# Shaping a minibinder against an amino-acid N-acetyltransferase

We start with a 69-residue minibinder, three helices and a tail, sitting against an amino-acid N-acetyltransferase from Cytophagales.

Starting binder: MTNVELREKYARIVAGYSEEEKAELARAFDRRIDELLRDGMDDEYFSLSHVKYNVFNPPEKSSGGYPLI

Target, possibly one domain of the protein: MKLQIDKAGPADRELVTSLLKEADLLTDDLPTGLEHFILARNEGALVGVAGMELFEQVGLLRSIAVSPDHQGKGIARKLVEQLLANADKQEIEAVYLITTTADHYFDRYGFVVVNREQVPEAIQQTRQFSGLCPTSAVVMKRDLTHTTA

Structure prediction before any mutation:
């Protein structure tokens, strides 16, 4: 398999929406141009997606999905690593995520659990944040202020 | 099989389950999810974790799947 990871653009929106819906994930609040989303393709076919929303100097990681036909190939890991590298290059100071399912996975990427009150207001007002059940969702933060070291 | 298809399949299965049978199914999901995490099978870990959550916490009809990573 020859995996190609590239920036998403507005022309990709229909296919990305379909992949996320098949993954049983929210699509109603996707950015129109898929700003700061990246795609994994195998021979031109979309096989994975991951995104970040940027709010000044913080980011919200979101919308990770891999096609069932291409699972078992480390695609989610490669997408996450690329998004974190992109955030670091853009001088993002912290990345947040909201999850009920993947908190043990993200421990390995230097994310730590934080209280909801510690989350920037801009992120608190997102559909991702406001659409979560408070008792079941965990918010995690990765500080990037020292990543150039 | 897509996560939506799997959720719908398991939703039909659990409709006839007792609470004890649902708990056994949840434990079976947890065992497999833990294996996937331990073995570094990230794509499968994300997918099965979402399926388990949505089976036992079905989305509201006006929403798609769970709005998470």
């Amino acid at each position: 398999m020859k995996l190609q990871i590239d920036k998403a653009g507005p022309a990709d929106r229909e296919l990305v929406t379909s992949l996320l819906k098949e993954a049983d994930l929210l699509t109603d609040d996707l950015p129109t141009g898929l700003e700061h989303f990246i795609l994994a393709r195998n021979e031109g076919a979309l096989v994975g997606v991951a995104g970040m929303e940027l709010f000044e100097q913080v980011g919200l990681l979101r919308s990770i999905a891999v096609s069932p036909d291409h699972q078992g190939k480390g695609i989610a890991r490669k997408l996450v690593e690329q998004l974190l590298a992109n955030a670091d290059k853009q001088e993002i100071e912290a990345v947040y995520l909201i999850t009920t399912t993947a908190d043990h996975y993200f421990d390995r990427y230097g994310f730590v659990v934080v209280n909801r009150e510690q989350v920037p207001e801009a992120i608190q007002q997102t559909r991702q944040f406001s659409g979560l059940c408070p008792t079941s969702a965990v918010v995690m933060k990765r500080d990037l202020t020292h990543t150039t070291a | 099989m897509t996560n939506v298809e799997l959720r719908e399949k398991y939703a039909r299965i659990v409709a006839g389950y007792s609470e004890e049978e649902k708990a056994e199914l949840a434990r079976a999901f947890d065992r497999r999810i833990d294996e996937l995490l331990r073995d570094g099978m990230d794509d499968e870990y994300f997918s099965l974790s979402h399926v388990k959550y949505n089976v036992f916490n079905p989305p509201e009809k006006s929403s798609g799947g769970y709005p998470l990573i």

The binder's first helix meets target Glu22 through Asp24. Its third helix presents Asp43 to the target backbone from Gly72 to Ala76 and lays Phe46 beside target Tyr105. Its tail ends with Ile69 among target Leu61, Ile64 and Phe106. All structures and outcomes here come from a structural model, so they are likely but unverified predictions.

We compare each variant with the reference, the best design so far. Mutations always refer to the binder.

## 1. R7E+Y45H

Arg7, in the first helix, forms a salt bridge with target Asp24. Tyr45, in the third, hydrogen-bonds to the target's Thr101 backbone and leans on its Tyr105. Predicted binding is far weaker, and no reliable pose emerges. A glutamate facing an aspartate probably repels it, though either mutation could be responsible.

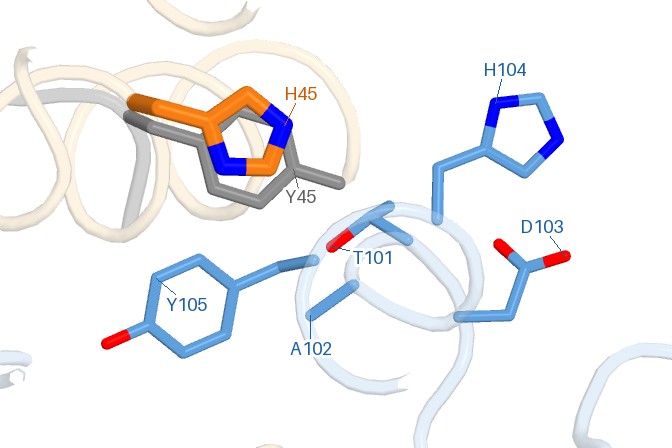
Y45H near target Thr101 and Tyr105, with the old side chain gray, the new one orange and target residues blue. Here and below, any dashes link polar atoms that lie close in one sampled model; some don't hold up in repeat predictions, and the text doesn't count them.

## 2. E44L+G65L+Y66M

Glu44, in the third helix, touches target Gln71 and hydrogen-bonds to the Gly72 backbone. In the binder's tail, Gly65 has no steady partner and Tyr66 only grazes the target. Computed binding hardly moves. Leu44 still meets target Gln71 and Met66 settles against target Leu25 and Leu26, but binder Asp43 loses some hydrogen bonds, perhaps cancelling any gain.

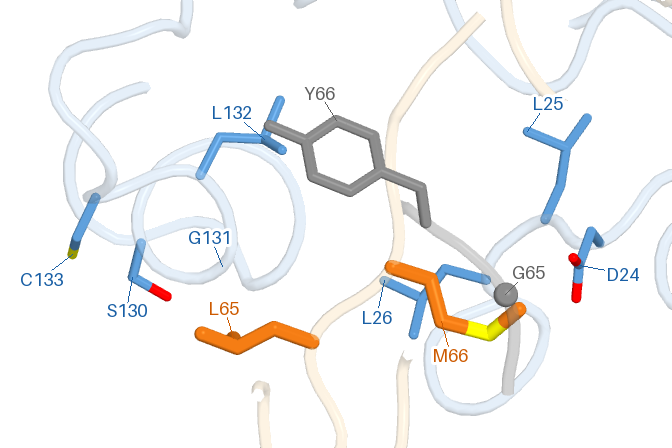
Y66M and G65L with target Leu25, Leu26 and Gly131.

## 3. N3Y

Asn3, in the first helix, hydrogen-bonds to the backbone of target Glu22 and Ala23. With tyrosine, computed binding goes down. The binder's placement becomes uncertain, and the ring may be too bulky for so close an approach.

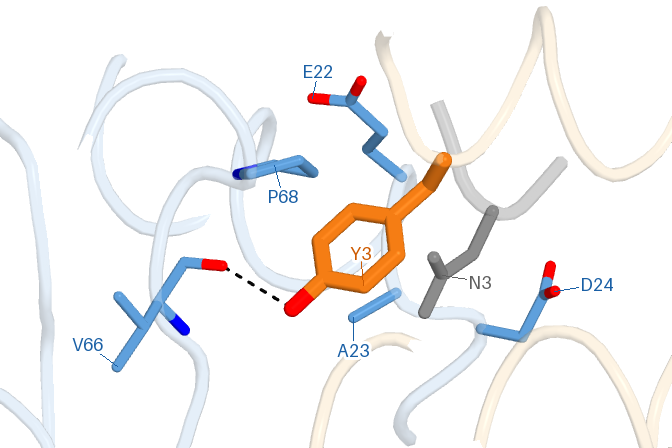
N3Y beside target Glu22 and Ala23.

## 4. D42Y+Y45I+S49N

Along the third helix, Asp42 hydrogen-bonds to target Tyr105, while Tyr45 and Ser49 contact target Thr101. This combination gives weaker predicted binding. Lost hydrogen bonds are a plausible cause, but we have no dependable pose and cannot separate the mutations.

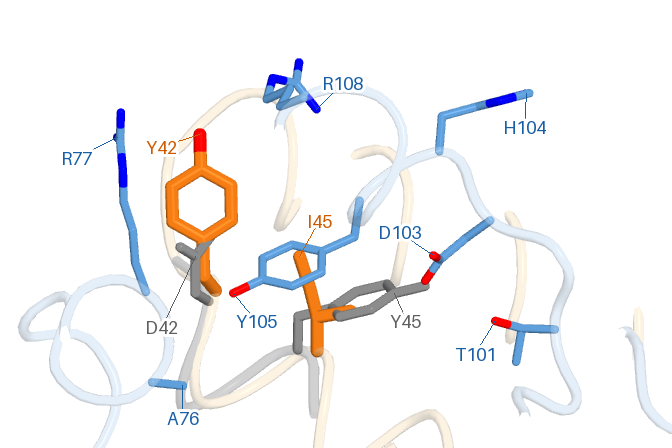
D42Y and Y45I near target Thr101 and Tyr105.

## 5. D42E+D43S+L68A

Asp42 contacts target Tyr105, Asp43 grips the target backbone from Gly72 to Ala76, and Leu68 rests on target Ile98 and Leu132. Computed binding drops, leaving no trustworthy pose. One suspect is Ser43, which lacks the charge and reach of aspartate.

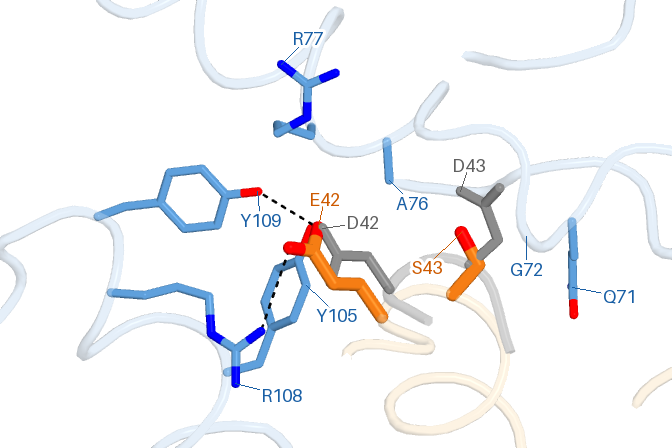
D43S and D42E near target Gly72, Ala76 and Tyr105.

## 6. D43N+E44L

Asp43 and Glu44 both hydrogen-bond to the target loop at Gly72. Predicted binding is weaker. Asn43 still touches target Val66 and Gln71, but its hydrogen bonds to the loop are gone. Since E44L was tolerated in variant 2, the missing carboxylate at binder position 43 is the likelier cause: backbone NH groups make a good cradle for negative charge.

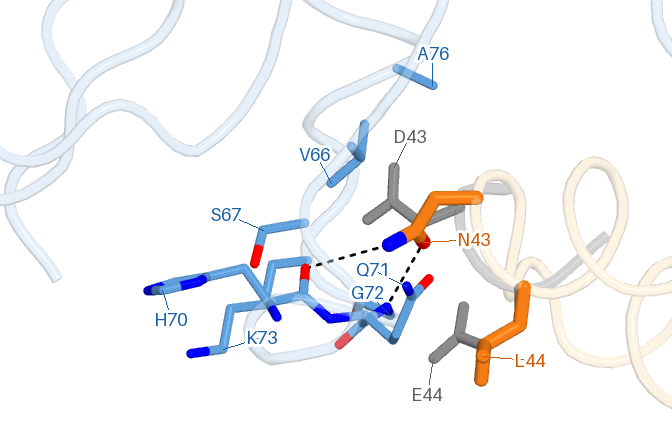
D43N and E44L beside target Val66, Gln71 and Gly72.

## 7. N3H+G65M

Asn3 holds the backbone of target Glu22 and Ala23, whereas Gly65 makes no lasting contact. Computed binding goes down, and the pose is unresolved. A ring at binder position 3 may again fit poorly, although Met65 could contribute.

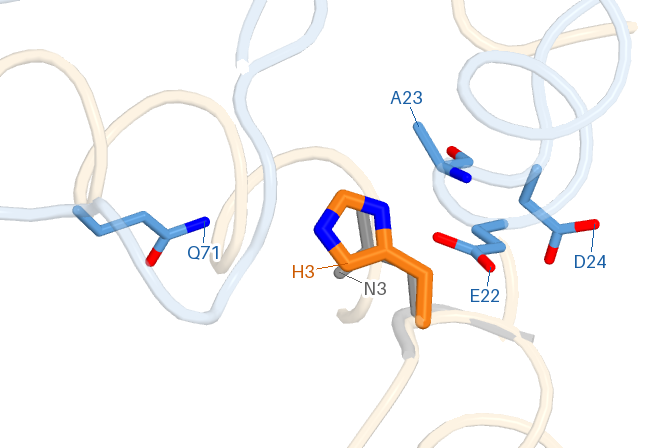
N3H beside target Glu22, Ala23 and Asp24.

## 8. H50R+S63D

His50, in the third helix, lies against target Leu25 and Thr101, while the binder's Ser63 has no regular partner. Predicted binding is about the same. Arg50 hydrogen-bonds to the backbone of target Ile64, but binder Asp42 and Asn54 give up hydrogen bonding, possibly an even trade.

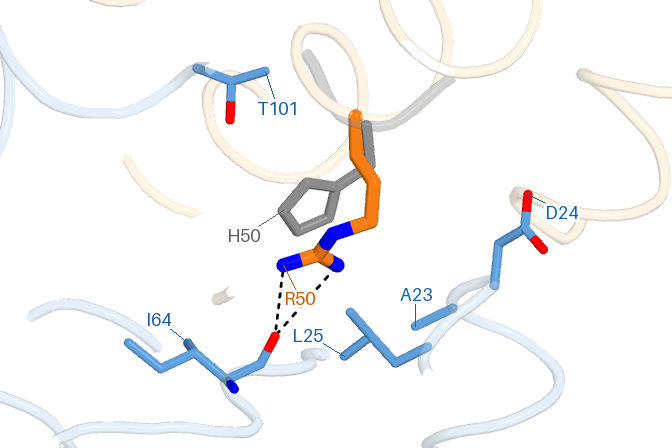
H50R among target Leu25, Ile64 and Thr101.

## 9. D42E+L68F

Asp42 hydrogen-bonds to target Tyr105, and Leu68 touches target Ile98 and Leu132. We see little change in computed binding. Glu42 stays against Tyr105 without the hydrogen bond, suggesting that bond is dispensable, and Phe68 meets target Ile98 and Thr100.

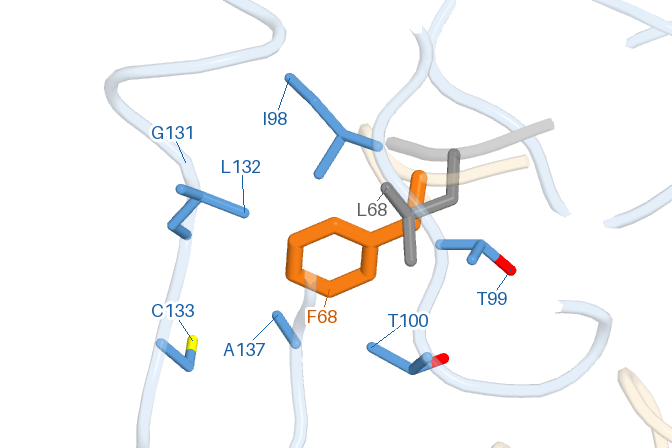
L68F near target Ile98, Thr100 and Leu132.

## 10. L68V

Now Leu68, lying on target Ile98 and Leu132, changes alone. Predicted binding holds steady. The shorter valine keeps only Ile98, so the Leu132 contact seems to contribute little.

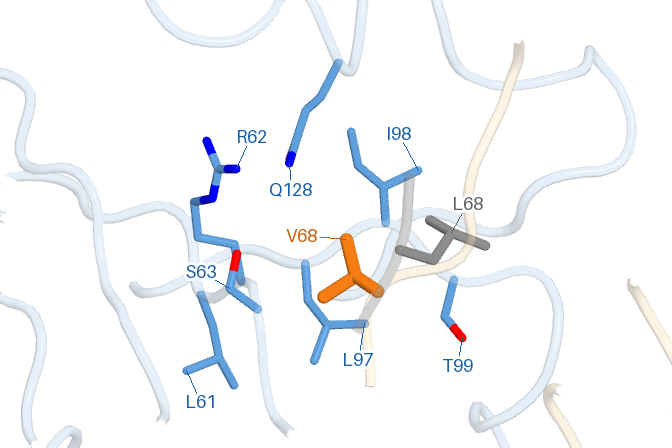
L68V near target Ile98 and Thr99.

## 11. L68H

The same leucine, on target Ile98 and Leu132, becomes a polar ring. Computed binding is essentially unchanged. His68 instead meets target Arg62 and Gln128, and its backbone pairs with that of target Ser63. The tail apparently has several comparable resting places.

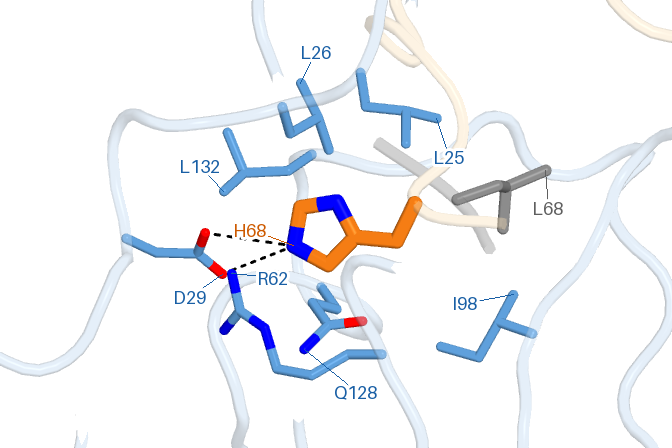
L68H with target Arg62, Ile98 and Gln128.

## 12. I69N

Ile69 sits in a largely nonpolar pocket including target Leu61, Ile64, Leu97 and Phe106. Asparagine leaves predicted binding about level. It hydrogen-bonds to the backbone of target Leu61 and Ser63, while binder Asp42 gains a salt bridge with target Arg108. Together these may offset the lost packing.

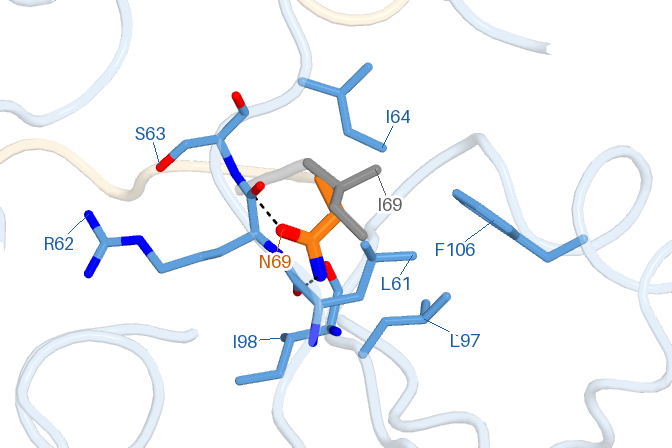
I69N among target Leu61, Ser63 and Phe106.

## 13. N3K

We return to Asn3, tucked against target Glu22 and Ala23. Computed binding goes down sharply, with no credible pose. Lysine is long and flexible, and probably cannot reproduce the short amide's hydrogen bond, even with acidic target residues nearby.

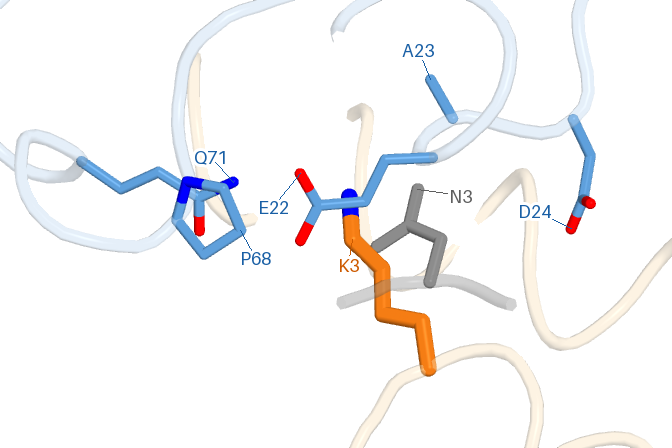
N3K beside target Glu22, Ala23 and Asp24.

## 14. N3R+Y45L+Y53H

Asn3 bonds to target Ala23, Tyr45 bonds to target Thr101, and Tyr53, further along the third helix, touches target Thr100. The result is weaker predicted binding and an uncertain placement. Losing Asn3 could suffice, judging from the single mutations there, but the tyrosines may matter too.

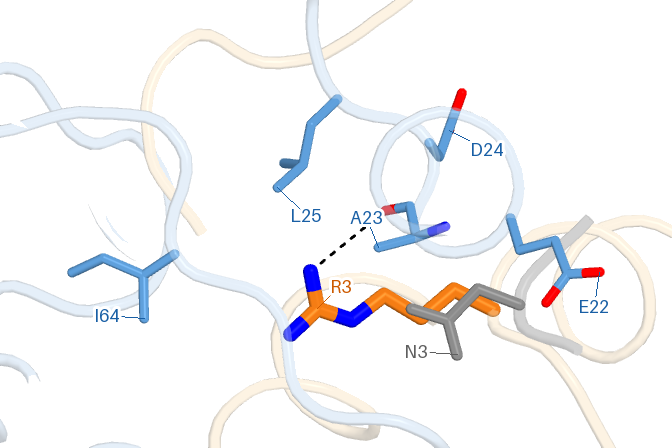
N3R near target Glu22, Ala23 and Asp24.

## 15. N3I+R7Q+L68Y

Asn3 and Arg7 hold the target's Glu22 to Asp24 stretch, and Leu68 contacts target Ile98 and Leu132. Predicted binding is much weaker. There is no reliable pose to inspect, but removing both the hydrogen-bonding side chain and the salt bridge plausibly releases the first helix.

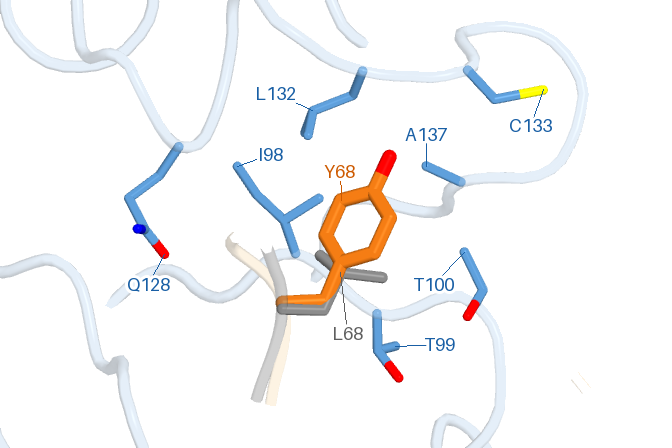
L68Y near target Ile98, Thr100 and Leu132.

## 16. F46L

Our reference is still the starting design, where Phe46 presses against target Ile64, Ala76, Ala102, Tyr105 and Phe106. Computed binding goes up, and this variant becomes the reference.

Leu46 keeps only Tyr105, while binder Asp42 gains a salt bridge with target Arg108. Perhaps the smaller hydrophobic side chain lets the helix seat more comfortably. The contacts alone do not explain the gain, since that bridge also appears in variants 6 and 12.

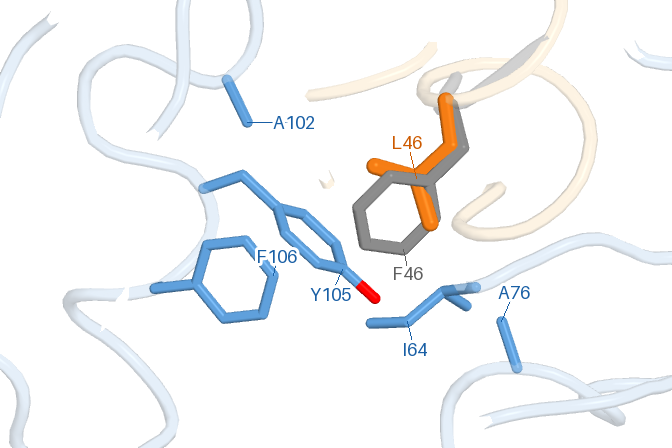
F46L among target Ile64, Tyr105 and Phe106.

## 17. I69N

With Leu46 in place, Ile69 touches target Leu61, Ile64, Thr99 and Phe106. This time, asparagine makes predicted binding weaker. It again bonds to the backbone of target Leu61 and Ser63, and binder Leu68 again leaves target Ile98. The reference already has the Arg108 salt bridge, so there may be less compensation available for the lost packing.

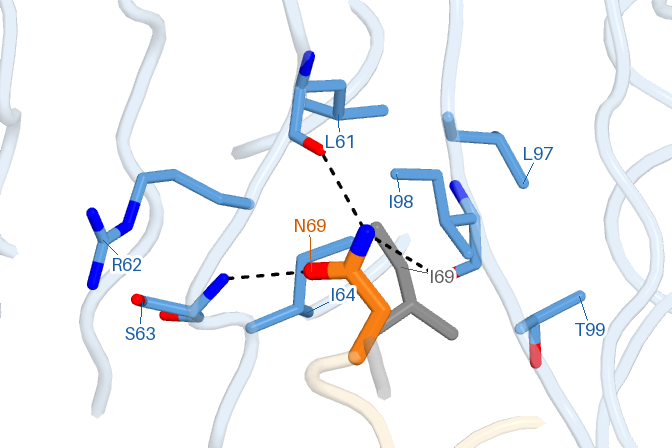
I69N near target Leu61, Arg62 and Ser63.

## 18. H50T+K61E+L68Y

His50 rests on target Leu25 and Thr101, and the tail's Lys61 has no steady partner. Leu68 now touches target Ile98, its backbone bonding to target Thr99 and Thr100. Predicted binding is stronger, and we carry all three mutations forward.

Tyr68 lies against target Thr99, Thr100 and Leu132, Thr50 only brushes the target, and Glu61 stays free. The broad ring or the smaller residue at position 50 may help, but neither is tested alone.

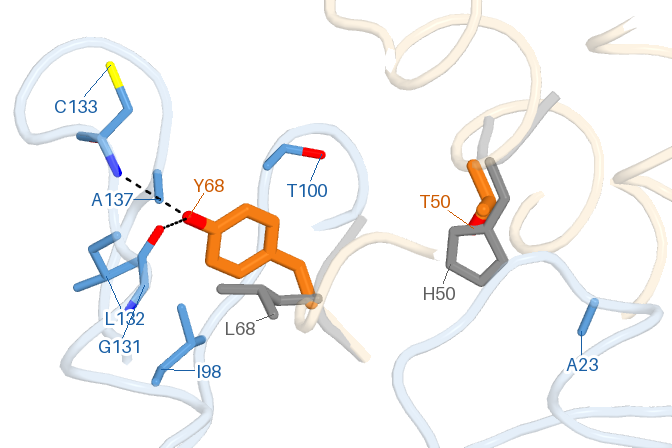
L68Y and H50T with target Ala23, Thr100 and Leu132.

## 19. V14I+S63D

Val14, in the first helix, makes no lasting target contact, and binder Ser63 just skims target Arg127. Computed binding goes up, so both mutations join the reference.

Neither new side chain engages the target, but binder Tyr68 now hydrogen-bonds to target Asp29 and leans on target Arg62. The effect is probably indirect, through a repositioned tail, and we cannot assign it to either mutation.

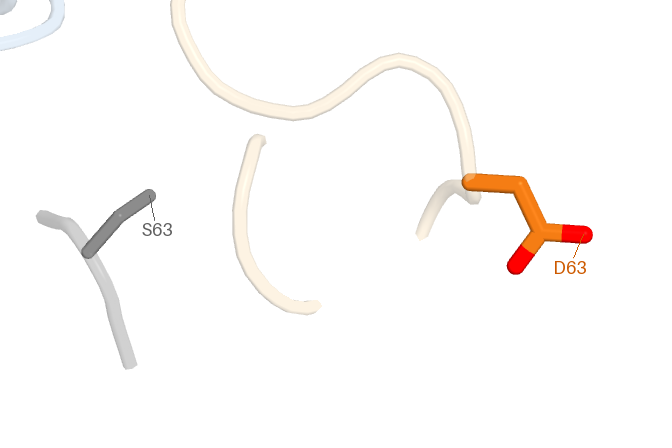
S63D, with the old binder laid onto the new pose and no target residue close enough to draw.

## What this target wants

The best design is variant 19, carrying V14I+F46L+H50T+K61E+S63D+L68Y, and its predicted binding is far stronger than that of the starting design.

Final binder: MTNVELREKYARIIAGYSEEEKAELARAFDRRIDELLRDGMDDEYLSLSTVKYNVFNPPEESDGGYPYI

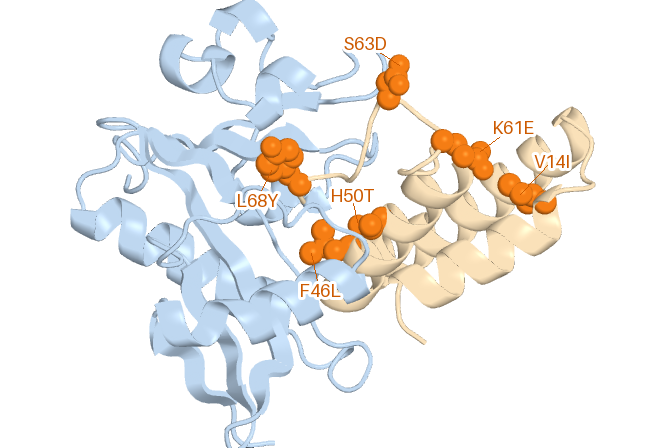
The final complex, with the target pale blue, the binder pale orange and the mutated side chains as orange spheres.

The predictions favor two polar anchors. In the first helix, Asn3 fits against the target's Glu22 and Ala23 backbone while Arg7 pairs with target Asp24. In the third, Asp43 offers a carboxylate to the target backbone from Gly72 to Ala76.

Around target Tyr105 and Phe106, they favor leucine over phenylalanine at binder position 46, with Tyr45 retained and Asp42 reaching target Arg108. In the tail, they favor hydrophobic Ile69 once Leu46 is present. Binder position 68 accepts varied side chains, and the best design uses a tyrosine that reaches target Asp29.

The predictions argue against rings or long side chains at binder position 3. They also discourage removing the charge of Arg7 or Asp43, or replacing Tyr45, although that evidence comes only from combined mutations.